# Variants of a minibinder against Abitram

The target was protein Abitram from Eremoneura, possibly a single domain of it.

Target sequence: MSCDSGDEDSLNQFRFEEEEQIIGQEKVHSITNYYVENFPSSIDRFFTRYYYINTKNHRIATEKNLEVYSVLFHSNRVCLIGLADCHPALNNGIESITFEIGNCNRSLNKVSGKGKKGGMILQEDSTLAIIIDKKSNLYRIPSCIRGKLIEINERLLDLNNINILGKEGDGFIAIVLPKPEHCKKIKEDLLSKQSYEQYKRVNL

Starting binder sequence: SLDYPILREAFGRIVYEETVWQVRELRKEGLSLRLALLIARILLEKFGYFSDEEIDQLIEAAGERVEEEES

All structures and binding effects described here were predicted computationally, and none was measured.

## 1. Position 21

Mutation of W to H at position 21, in the binder's first helix, left predicted affinity about level with the starting reference. W21 had rested against target F39, R45 and F46, whereas the smaller histidine found no stable partner. Binder F11 and E25 also lost contact with target D170 and F39, respectively. The contacts did not explain why these losses cost so little, and W21 was kept.

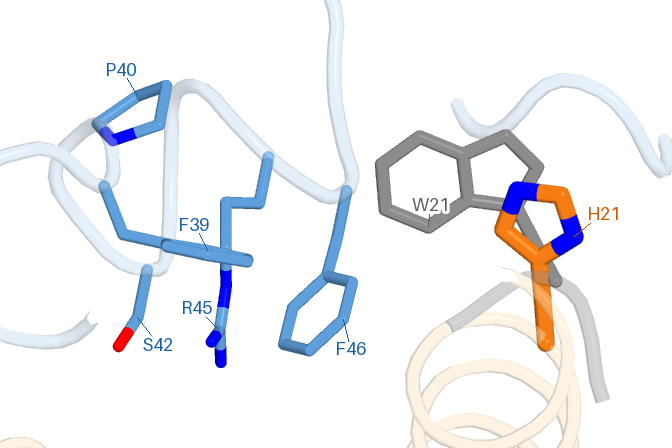
W to H at position 21, with the old side chain gray, the new one orange and target F39, R45 and F46 among the residues in blue. Only one of the repeated predictions is pictured each time, with dashes for its possible hydrogen bonds; the text follows the consensus of the predictions, so the two can differ.

## 2. Position 9

Changing E to N at loop position 9 was predicted to be neutral. E9 had placed a negative charge near target E151, which the uncharged asparagine only grazed, and binder F11 lost its contact with target D170. Removing the likely repulsion was apparently insufficient, and the reference stood.

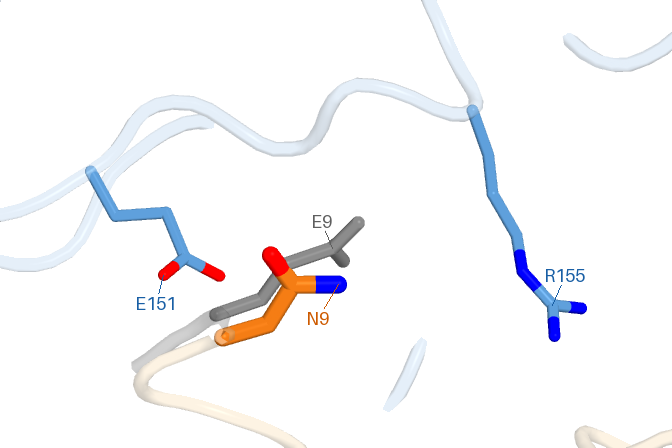
E to N at position 9, beside target E151 and R155.

## 3. Position 31

With L to K at loop position 31, the design matched the reference in silico. Both residues lay against target Y35, probably because the hydrocarbon stem of lysine can substitute for leucine. Binder E25 lost contact with target F39. The mutation was not retained.

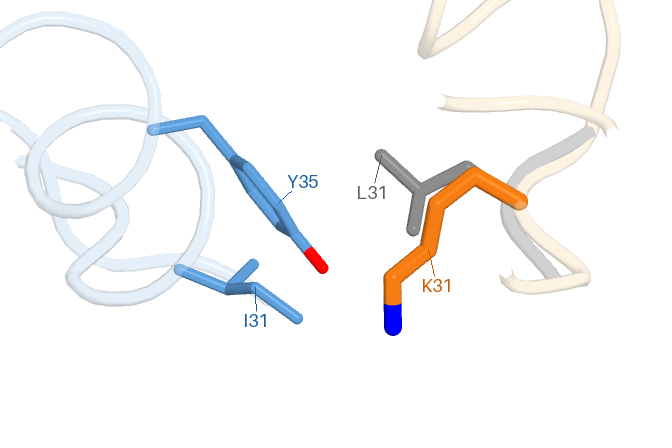
L to K at position 31 near target I31 and Y35, with the old binder superimposed on the new pose.

## 4. Positions 9, 29 and 39

This design combined E to S at position 9, E to F at position 29 and I to V at position 39, and predicted affinity rose. S9 removed the like charge beside target E151 and scarcely reached that residue. F29 in helix 1 still met target Y35, and V39 in helix 2 still met target T32 and Y35. Binder F11 lost contact with target D170. No single mutation could be credited, and all three entered the new reference.

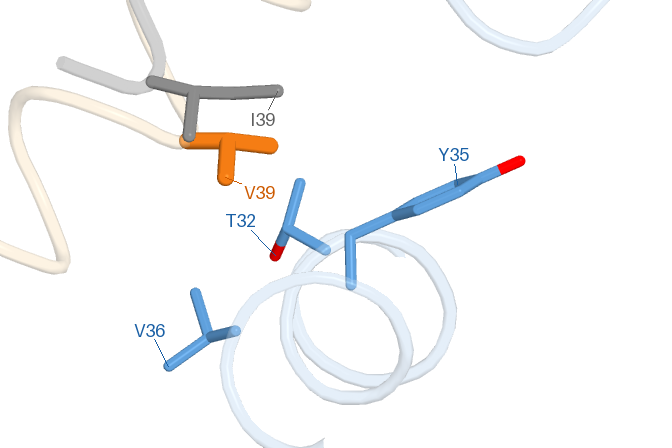
I to V at position 39, with target T32, Y35 and V36.

## 5. Position 10

Mutation of A to L at position 10, in helix 1, was predicted to impair binding. A10 had sat against target E151 and formed a backbone hydrogen bond to it. The leucine variant could not be placed reliably, so the cause remained uncertain, although a branched side chain may have fitted poorly. A10 was kept.

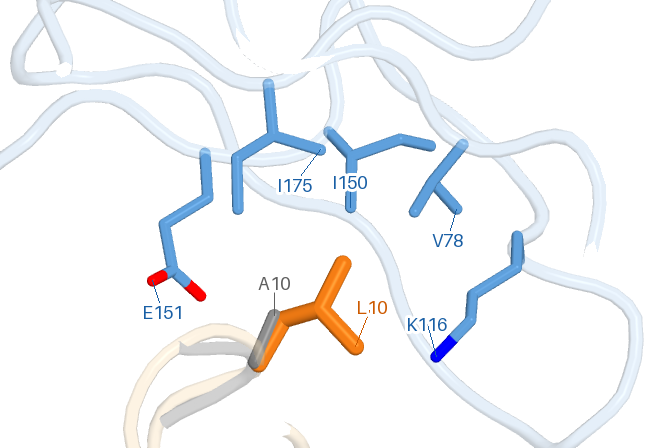
A to L at position 10, with target K116, I150, E151 and I175.

## 6. Position 38

Predicted affinity hardly moved with L to Q at position 38, in helix 2. Leucine had touched target T32, while the polar glutamine only brushed target H29, suggesting that the original contact contributed little. The reference was unchanged.

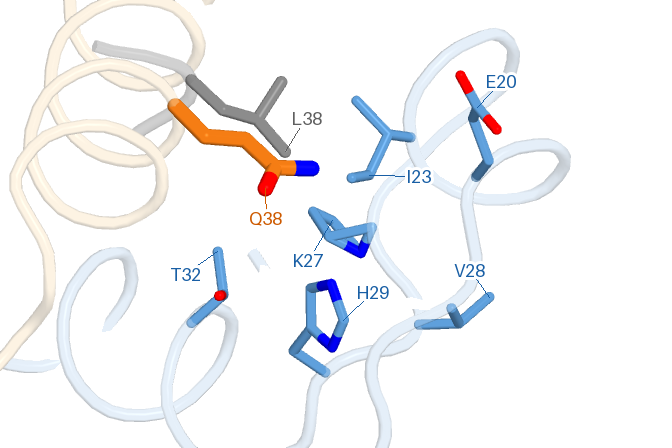
L to Q at position 38, near target V28, H29 and T32.

## 7. Position 11

After mutation of F to H at position 11, in helix 1, predicted affinity rose sharply. F11 had lain against target L80, F172 and I175. Histidine kept the F172 contact and the backbone hydrogen bond to target E151, and added a hydrogen bond to target D170. A ring able to donate a hydrogen bond probably suited this partly acidic, partly aromatic site.

Elsewhere, binder W21 gained contacts with target P40 and S42, and binder Y49 with target I164, while binder I14 and F47 parted from target V78 and D170, respectively. This design became the reference.

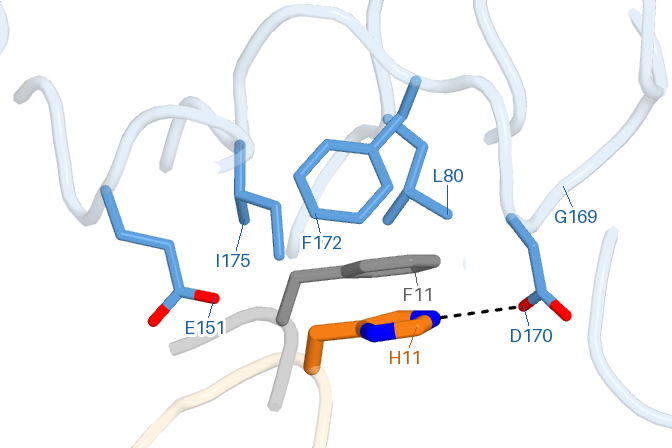
F to H at position 11, among target L80, E151, D170, F172 and I175.

## 8. Position 29

The design with F to E at position 29, which restored the starting residue, outperformed the reference in silico. Both side chains contacted target Y35, so the contacts did not account for the gain, though glutamate may have better suited a partly exposed site. The result suggested that F29 had not driven the improvement in design 4. E29 was carried forward.

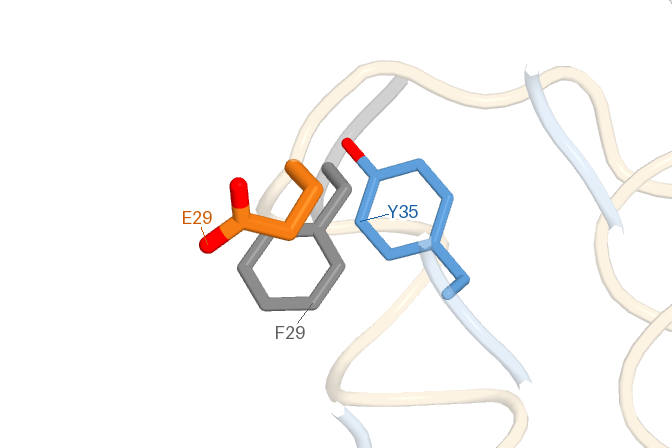
F to E at position 29, beside target Y35.

## 9. Position 39

Another reversion, V to I at position 39, was predicted to be neutral. Both β-branched residues met target T32 and Y35, and V39 stayed. Together, the reversions pointed to S9 as the source of the gain in design 4, but serine was never tested alone, and asparagine there had not helped.

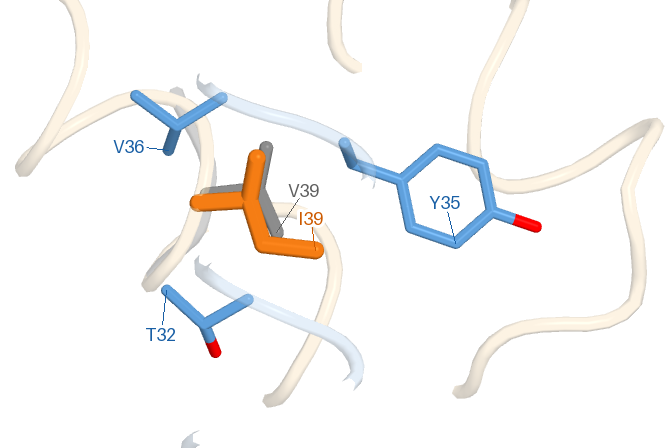
V to I at position 39, with target T32, Y35 and V36.

## 10. Position 49

Changing Y to V at loop position 49 was predicted to improve binding. Tyrosine had contacted target R155 and I164 and hydrogen-bonded to N163. Valine gave up that bond but kept both contacts, reached target K167 and D170, and formed a backbone hydrogen bond to R155. The smaller side chain may have let the loop settle closer to the target. V49 joined the reference.

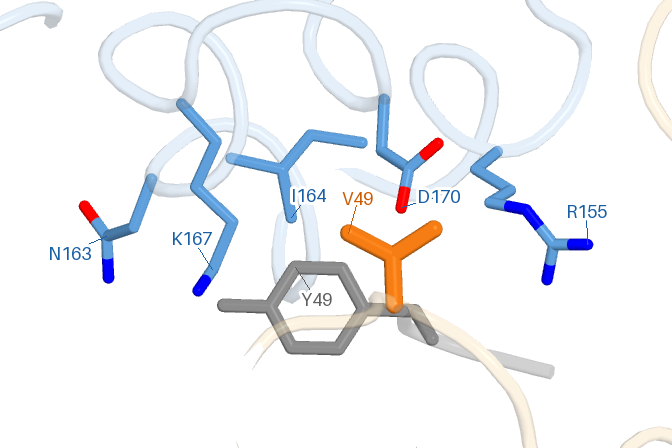
Y to V at position 49, with target R155, N163, I164, K167 and D170.

## 11. Positions 25, 31 and 43

A design combining E to W at position 25, L to I at position 31 and L to W at position 43 underperformed in silico. In helix 1, W25 added target Y35 and P40 to the existing F39 contact, and binder I31 in the loop stayed on target Y35. In helix 2, W43 retained target V36 but lost F39.

Binder H11 also gained a hydrogen bond to target R155, and binder K46 a salt bridge with target E37. Two bulky indoles may have disturbed the fit around F39 despite these additions, but the mutations were not separated. None was kept.

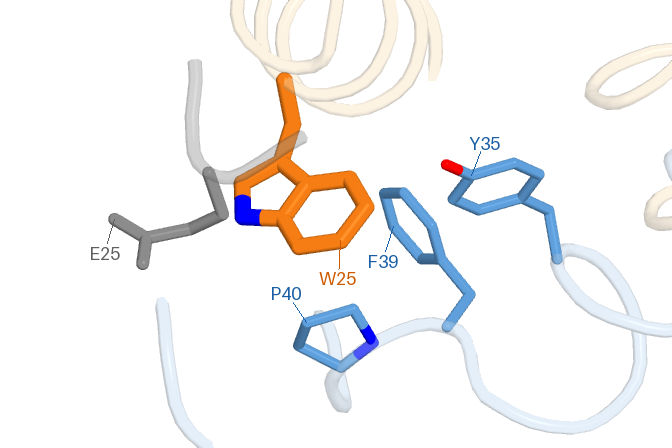
E to W at position 25, with target Y35, F39 and P40.

## 12. Position 10

Mutation of A to Q at position 10 made little difference to predicted affinity. Glutamine preserved the backbone hydrogen bond to target E151, hydrogen-bonded to target K116 and lay against I150 and I175. Binder F50 also gained contact with target D170. Since this longer residue was tolerated, size alone could not explain the leucine result. The reference retained alanine.

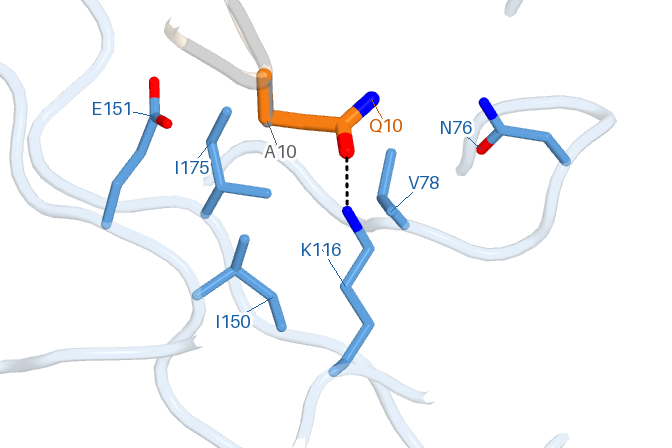
A to Q at position 10, with target K116, I150, E151 and I175.

## 13. Position 31

Repeated on the current reference, L to K at position 31 was again predicted to be neutral. Lysine maintained the contact with target Y35, and binder E29 gained a hydrogen bond to the same tyrosine without evident benefit. L31 remained.

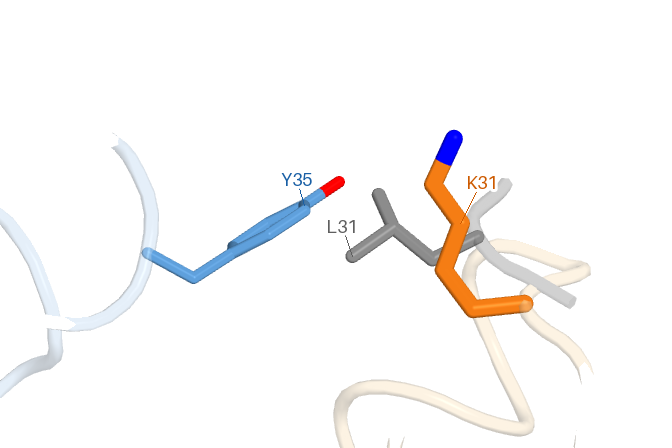
L to K at position 31, beside target Y35.

## 14. Position 18

With E to Y at position 18, in helix 1, predicted affinity fell. Tyrosine kept glutamate's contacts with target S42 and F46, added S41 and hydrogen-bonded to the backbone of target P40. These contacts did not explain the decline, although ring bulk or loss of the negative charge might have contributed. E18 was kept.

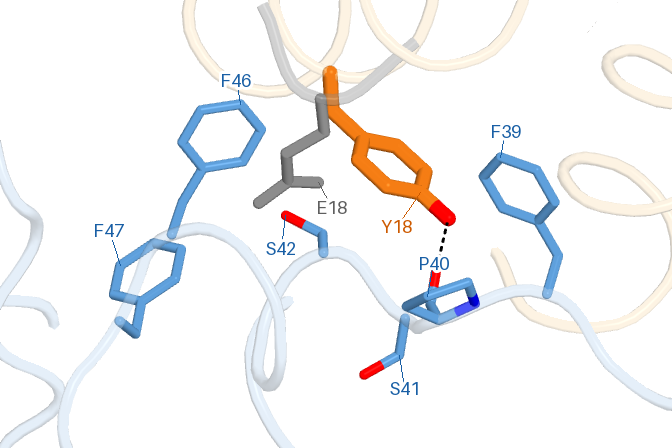
E to Y at position 18, with target P40, S41, S42 and F46.

## 15. Position 38

The design with L to R at position 38 performed like the reference in silico. Arginine preserved the contact with target T32 and extended to V28. As with glutamine, the position appeared tolerant of a polar residue, and the reference stood.

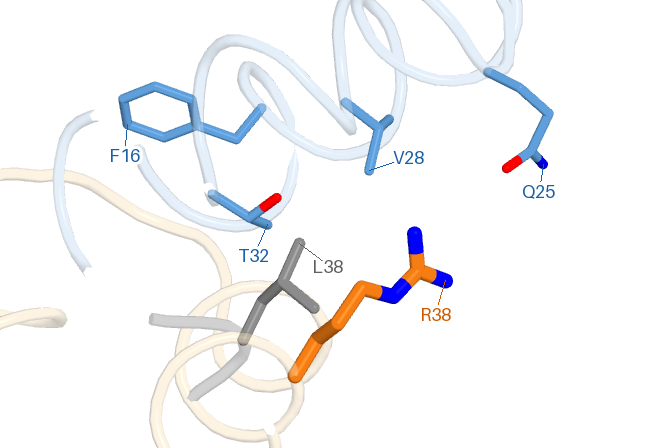
L to R at position 38, near target V28 and T32.

## Best design and target preferences

Design 10 was the best overall, with far higher predicted affinity than the start and a confidently modelled interface. It carried E to S at position 9, F to H at position 11, I to V at position 39 and Y to V at position 49.

Final binder sequence: SLDYPILRSAHGRIVYEETVWQVRELRKEGLSLRLALLVARILLEKFGVFSDEEIDQLIEAAGERVEEEES

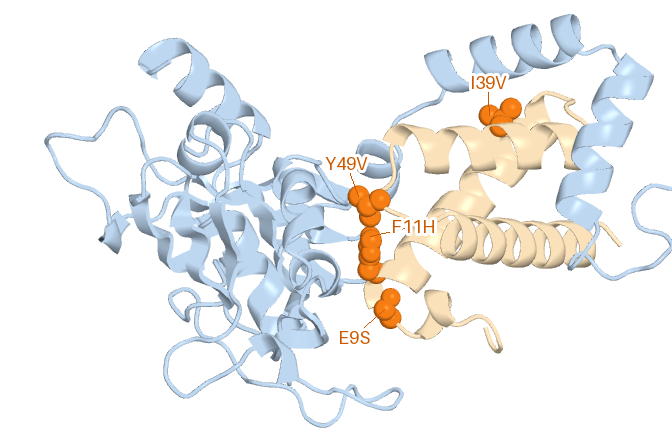
The final complex, with the target pale blue, the binder pale orange and side chains that differ from the start as orange spheres.

The predictions most clearly favored histidine at binder position 11, hydrogen-bonding to target D170 beside F172, and a compact valine at position 49, against target R155 and I164. They preferred glutamate to the aromatic residues tried at binder positions 18 and 29. Support for serine at position 9 was indirect.

Binder W21, L26, V39, I42 and L43 covered the largely nonpolar target surface formed by T32, Y35, V36, F39 and F46, although histidine was tolerated at 21 and isoleucine at 39. Binder position 31 accepted lysine, position 38 glutamine or arginine, and position 10 glutamine. The predictions disfavored leucine at position 10 and the combination of W25, I31 and W43, and additional contacts alone were no reliable sign of higher predicted affinity.